User: The target is a glutaredoxin-like protein from Heteroscleromorpha, possibly just one domain of it: MAARFLSSFSRQLPVLTFFTKQGGCSLCEEARTILDKYKDQFVYEEVCIDTSEGAKWYEAYKHDIPVLHINGRYLMKHRINEDKLLEALSSK

The starting binder is a nanobody, numbered sequentially rather than by an antibody scheme: QVQLVESGGGLVQAGGSLRLSCAASGSISDNYIMGWYRQAPGKQRELVATIASNDDIDYADSVKGRFTISRDNAKNTVYLQMNSLKPEDTAVYYCRHIAFTVTDHDDYWGQGTQVTVSS

Structure prediction before any mutation:
Amino acid sequence: MAARFLSSFSRQLPVLTFFTKQGGCSLCEEARTILDKYKDQFVYEEVCIDTSEGAKWYEAYKHDIPVLHINGRYLMKHRINEDKLLEALSSK
Amino acid sequence: QVQLVESGGGLVQAGGSLRLSCAASGSISDNYIMGWYRQAPGKQRELVATIASNDDIDYADSVKGRFTISRDNAKNTVYLQMNSLKPEDTAVYYCRHIAFTVTDHDDYWGQGTQVTVSS
């Protein structure tokens, strides 16, 4: 009973979407370093806007990367505010 | 659909100030980014300042401390206060509104307003 409860709670982790590009993005690497610290608190999804898979986001975000969404909603961009990130991750 | 109307551009001497306004109309979602981008002759368009529906604010490094973005939710209007203007701030300034759905987005641009800073 308790183990199934805990397993169900862990499956409700928010989906964090990280919009990035393949090369030449120092802000993206800084953001990635911060995100790694909290990787157990979200389901990680990456969108590379300069690939075919992420191309629909290229015109939207080419001037704004890196961008974070949480559960499909815009959260922040460029530099990660860790306090705001932790606050968003602890909200359900 | 969202429509954007910009105003407040013009010619100003270096060291001066201007205030840009961008009024949004139509169906304004609760999940968006709105703000200002600029394009100088021969250069790529660049972010200047944005404010999101969750009040997240972002500035280009080149304008931090000189420009301030703000929003009047009752009027669906975003303002860019530009102080200590420099000749390198000369550009067409575009208002932008990006509205998000869960998996996609709609991107809206104004027609642009010219800002010219004379030395």

Where is the site?

Reply: It spans the target's helical K56, W57, E59, A60 and Y61, loop residues H63 and D64, strand residue H69, and the stretch from G72 to R79, with K84 nearby. Every structure and binding outcome here is computed, not measured. Each round is compared with the baseline, the best design so far.

User: Are I33P and D58S predicted to compromise binding?

Reply: Yes, severely. The binder's I33 in CDR1 rests on the target's Y74, while D58 in CDR2 salt-bridges K77 and hydrogen-bonds H78. Serine drops the charge and proline constrains the backbone. Either could matter, but no reliable pose emerges.

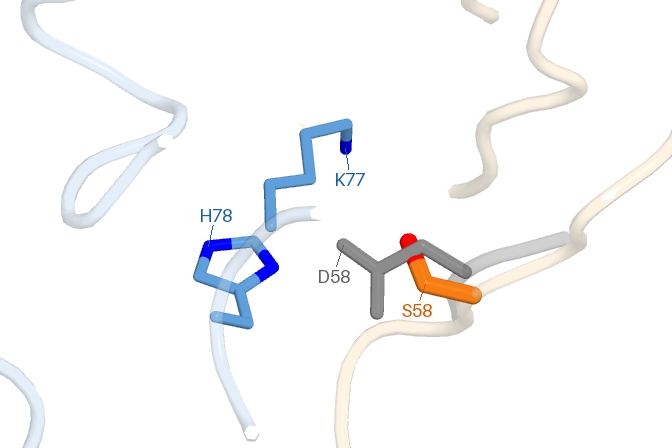
D58S near target K77 and H78, overlaid on the baseline pose, with old side chains gray, new ones orange and target residues blue. Dashes in these pictures mark polar contacts in a single prediction; the text counts only contacts that most of the models share.

User: Do D30E and R96H make the modelled association less stable?

Reply: Yes, much less. D30 in CDR1 pairs with target R73. R96 in CDR3 pairs with target D64 and hydrogen-bonds the E59 and A60 backbone. Short, mostly neutral histidine probably cannot do that, though the variant's placement is too uncertain to tell.

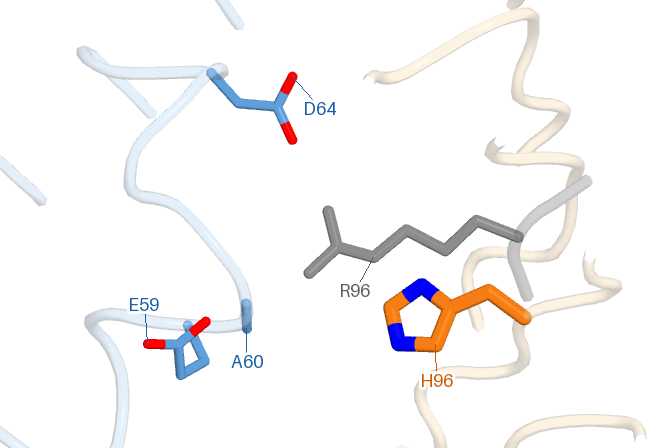
R96H near target E59, A60 and D64.

User: Which way do N31K, F100W and V102S shift predicted affinity?

Reply: Downward. In CDR1, N31 touches target R73 and bonds to Y74's backbone; lysine does neither, perhaps repelled by R73, and D30 loses R73 too. In CDR3, F100 contacts target W57, Y61, H69 and Y74, but bulkier tryptophan keeps only Y74. Position 102 still just grazes G72.

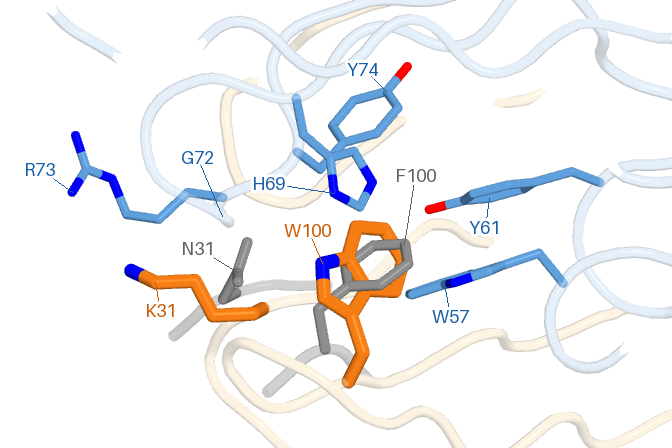
F100W and N31K near target W57, Y61, H69, R73 and Y74.

User: What is the expected effect of D58R and D104K?

Reply: Greatly diminished binding, with no dependable pose. The binder's D58 faces target K77, and D104 in CDR3 lies against K56. Both changes put positive charge beside lysine, so repulsion is plausible.

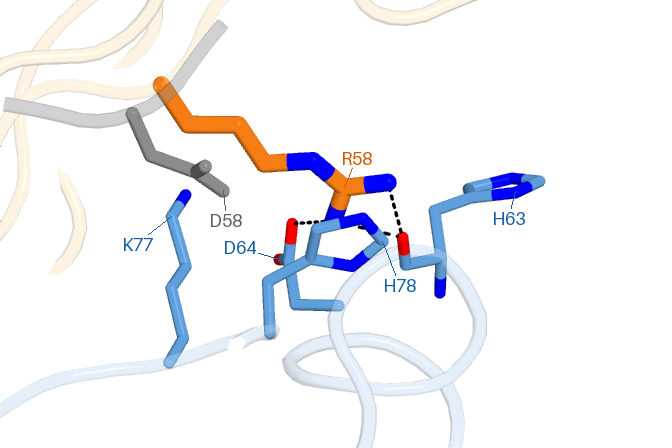
D58R near target H63, D64, K77 and H78.

User: Is N31D with V102A a predicted improvement or regression?

Reply: A large improvement, and the new baseline. D31 keeps asparagine's contacts with target R73 and Y74, A102 still skims G72, and D104 loses its packing against K56. Negative charge near R73 might help, but the contacts don't explain the gain.

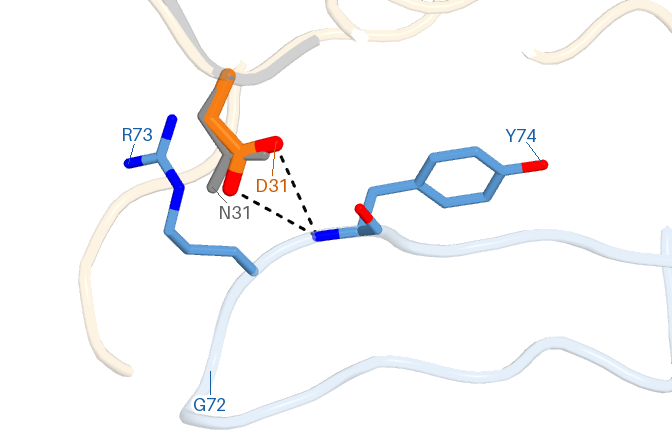
N31D near target G72, R73 and Y74.

User: Briefly: T50E, R96K, T103Y and predicted binding?

Reply: They impair it badly. In CDR2, E50 turns threonine's hydrogen bond with target K77 into a salt bridge, but sits near the like-charged D64. K96 loses all of arginine's steady contacts, suggesting charge alone is insufficient. Y103 in CDR3 keeps the backbone bond to K56.

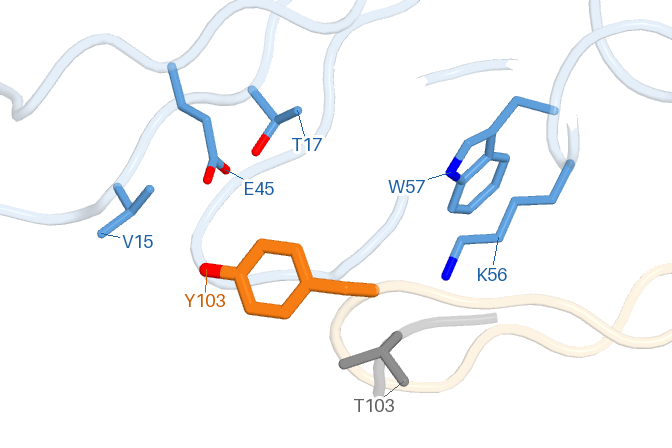
T103Y near target K56 and W57.

User: Are D31I, D58E and H105I expected to compromise binding?

Reply: Yes, heavily. I31 loses the bond to target Y74's backbone, and D30 lets go of R73. E58 still touches K77 and H78 but forfeits the salt bridge and hydrogen bond, so length may matter. In CDR3, I105 packs against W57 and A60 as histidine does.

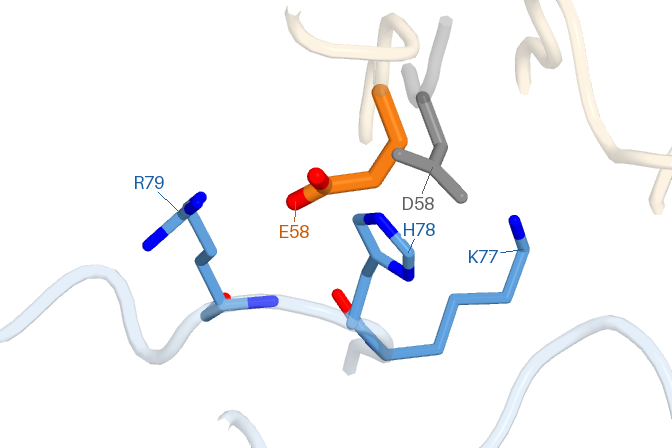
D58E near target K77, H78 and R79.

User: Do R96V and H105F destabilize the modelled association?

Reply: Yes, greatly. F105 preserves contact with target W57 and A60, whereas small, nonpolar V96 abandons E59, A60 and D64. That makes losing arginine the likelier cause.

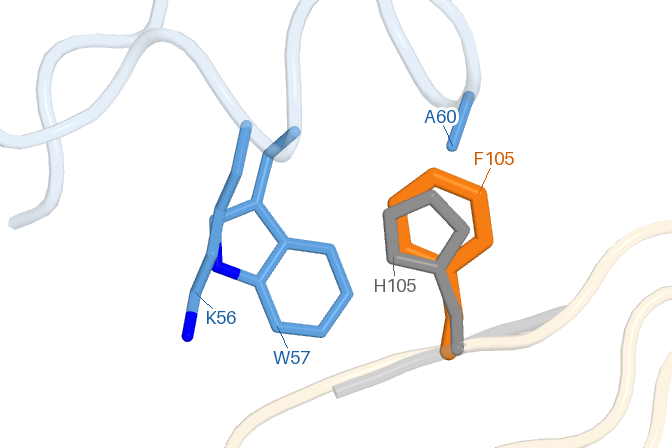
H105F near target K56, W57 and A60.

User: Predict how T103S, H105Y and D106E shift affinity.

Reply: It likely rises, and all three carry forward. Y105 keeps the packing on target W57 and A60 and adds hydrogen bonds to the K56 and A60 backbone, a plausible source of the gain. S103 retains its backbone bond to K56, and CDR3 position 106 makes no lasting contact either way.

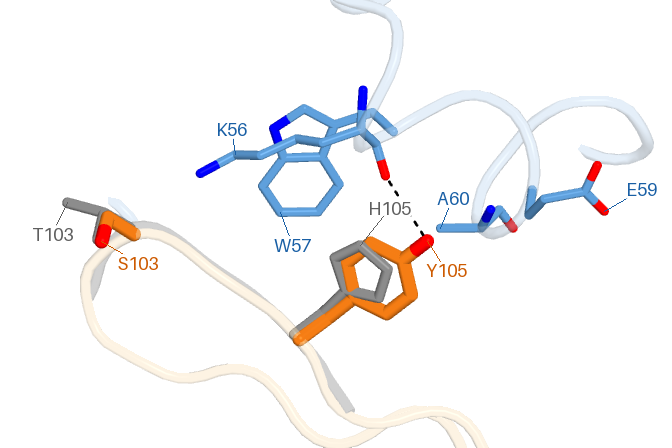
H105Y and T103S near target K56, W57, E59 and A60.

User: What effect should D30F, I98M and Y105V have?

Reply: They are expected to diminish binding. F30 loses its bonds to target R73; D31 takes over the salt bridge but releases Y74. V105 keeps its packing without tyrosine's hydrogen bonds. In CDR3, M98 reaches A60 and Y61, where isoleucine only brushes A60, apparently without compensating.

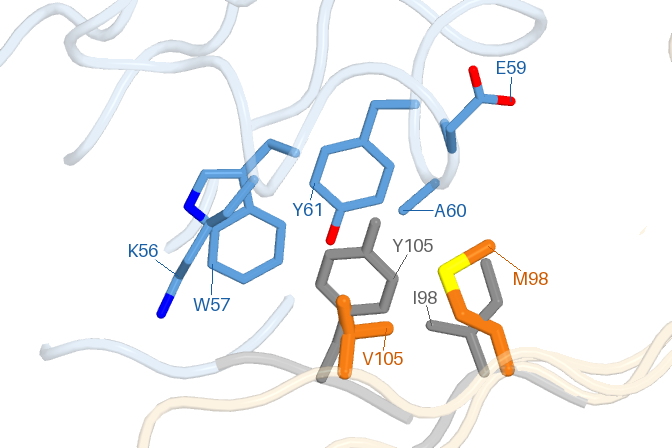
Y105V and I98M near target K56, W57, A60 and Y61.

User: Is D30E with D104G a predicted improvement or regression?

Reply: Neither; it performs on par, and the baseline stays. E30 leaves target R73, and D31 again pairs with it while releasing Y74. Position 104 hardly touches K56 and W57 before or after. This tolerance points toward R96H as the trouble in round two.

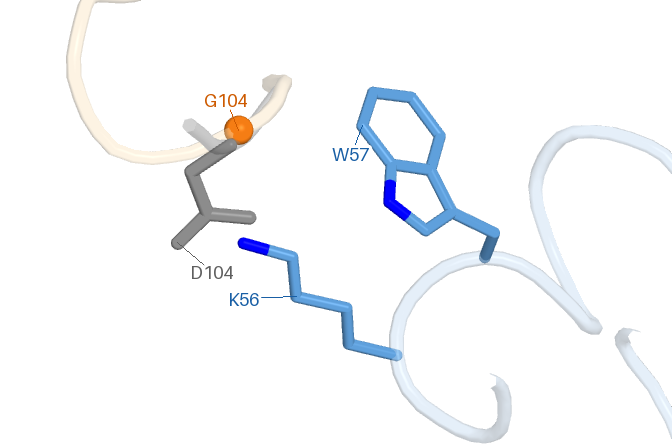
D104G near target K56 and W57.

User: Briefly: A52G, F100L and predicted binding?

Reply: They improve it and join the baseline. In CDR2, G52 gives up most of alanine's contact with target Y74. L100 keeps W57, H69 and Y74 but leaves Y61, which the binder's I33 now reaches instead of K77. Smaller side chains may let the surfaces settle together, though neither change is tested alone.

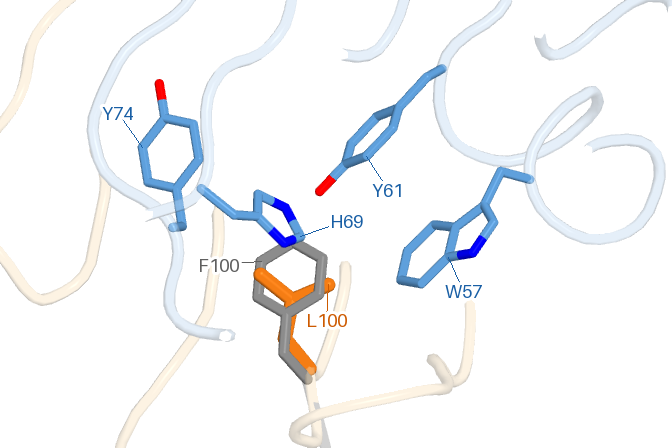
F100L near target W57, Y61, H69 and Y74.

User: Are D56F and Y105F predicted to compromise binding?

Reply: Yes. D56 in CDR2 hydrogen-bonds target Y74 and touches M76; F56 touches M76 and K84 but loses Y74. F105 keeps its packing but, lacking the hydroxyl, loses the bond to K56's backbone. Either missing hydrogen bond could be responsible.

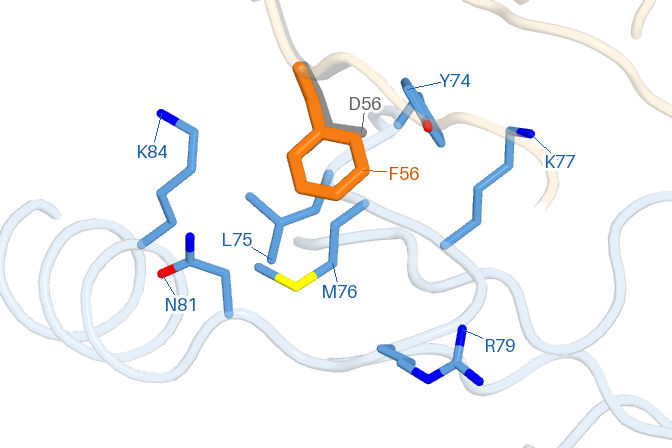
D56F near target Y74, M76 and K84.

User: Do D31N and S103T make the modelled association less stable?

Reply: No, stability is about the same, so the baseline stands. N31 keeps target R73 and Y74 and adds a bond to G72's backbone, while T103 still holds K56. This cautions against crediting round five to D31's charge alone.

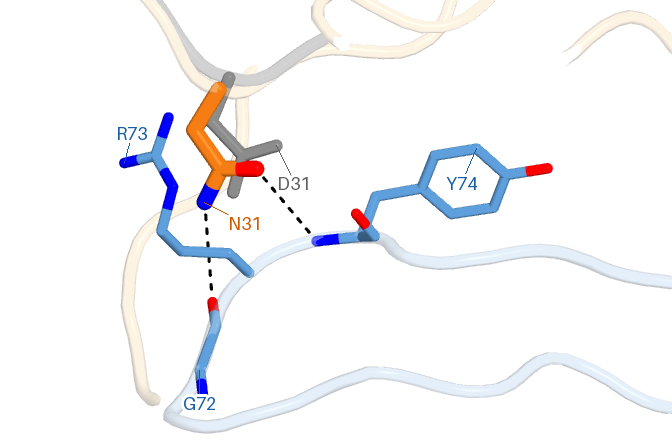
D31N near target G72, R73 and Y74.

User: Which way do L100F, S103A and D104T shift predicted affinity?

Reply: Downward. F100 regains target Y61 while the binder's I33 shifts from Y61 back to K77. A103 keeps the backbone bond to K56, and T104 only grazes W57. This fits a preference for leucine at 100 without proving it.

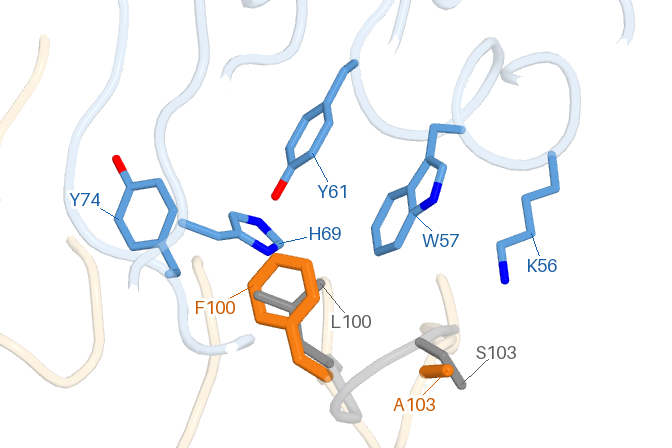
L100F and S103A near target K56, W57, Y61, H69 and Y74.

User: What is the expected effect of D56S, D58W and A102L?

Reply: Sharply diminished binding, with no trustworthy pose. The changes remove the acids that hold target Y74, K77 and H78, and add bulk near G72. Lost polar bonds and crowding are both possible causes.

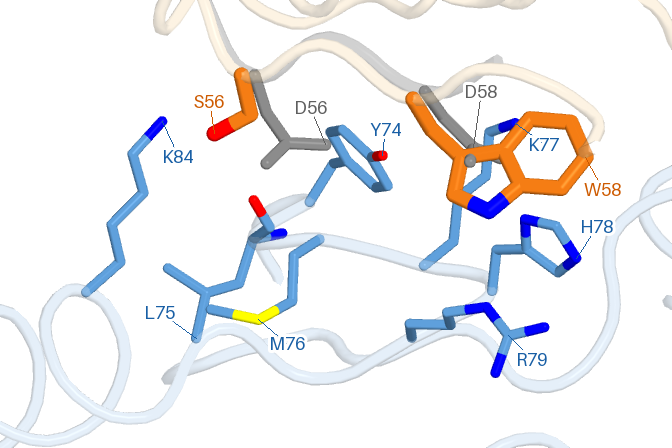
D56S and D58W near target Y74, M76, K77 and H78, overlaid on the baseline pose.

User: Are I33T, D58G and Y105D a predicted improvement or regression?

Reply: A large regression, and the pose is uncertain. Threonine offers target Y61 and Y74 less nonpolar surface than isoleucine, glycine cannot pair with K77, and aspartate replaces the ring against W57 and A60 with a charge. Any could contribute.

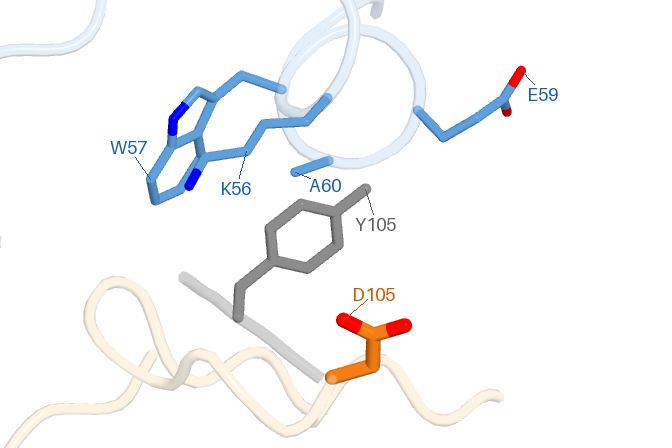
Y105D near target K56, W57, E59 and A60, overlaid on the baseline pose.

User: Briefly: D56W, D104R and predicted binding?

Reply: They impair it severely, leaving no credible pose. Tryptophan may be too bulky for aspartate's place against target Y74 and M76, and R104 may repel the nearby K56.

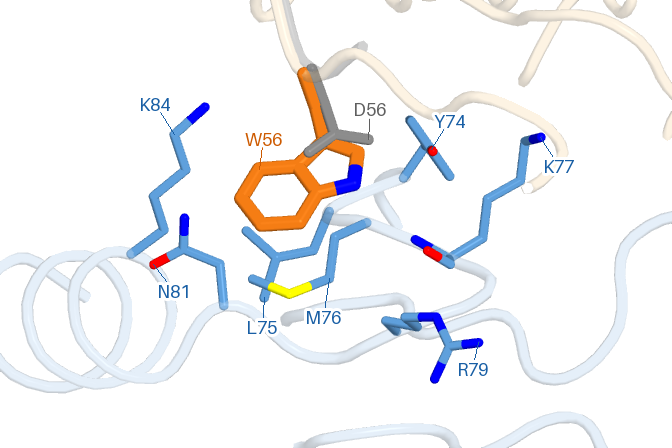
D56W near target Y74, M76 and K84, overlaid on the baseline pose.

User: Which design is best overall?

Reply: The one from round twelve, carrying N31D, A52G, F100L, V102A, T103S, H105Y and D106E. Its interface is confidently modelled, and it is predicted to bind far better than the start: QVQLVESGGGLVQAGGSLRLSCAASGSISDDYIMGWYRQAPGKQRELVATIGSNDDIDYADSVKGRFTISRDNAKNTVYLQMNSLKPEDTAVYYCRHIALTASDYEDYWGQGTQVTVSS

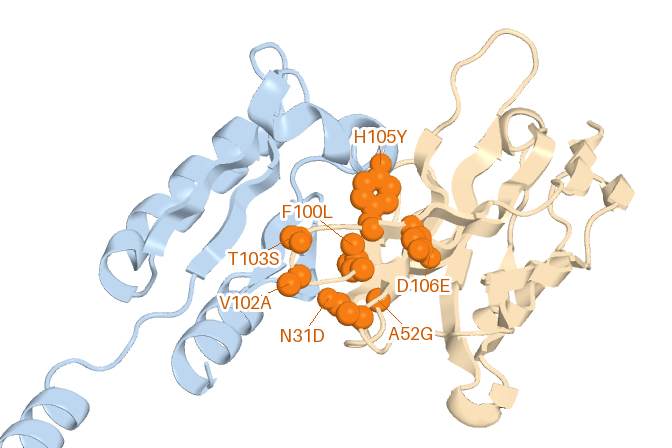
The final complex, with the target pale blue, the binder pale orange and changed side chains as orange spheres.

User: What does this target want from a binder?

Reply: The predictions favor two charged anchors: the binder's D58 against target K77 and H78, and R96 against D64 and the E59 and A60 backbone. Every variant replacing either fares far worse, even with charge conserved, though always alongside other changes.

Around target Y74, they favor nonpolar I33 and L100, with aspartate at 56 and aspartate or asparagine at 31 for hydrogen bonds. Tyrosine at 105 suits W57 and A60 while bonding to K56's backbone. An acid at 30 or 31 can pair with R73, and serine or threonine serves at 103. The best design has small residues at 52 and 102, and its framework adds Y37 against target D64, R45 against H63 and D61 against R79.

The predictions argue against positive charge at binder positions 31, 58 and 104, large aromatics at 56, tryptophan at 100, and giving up hydrogen bonds for nonpolar bulk.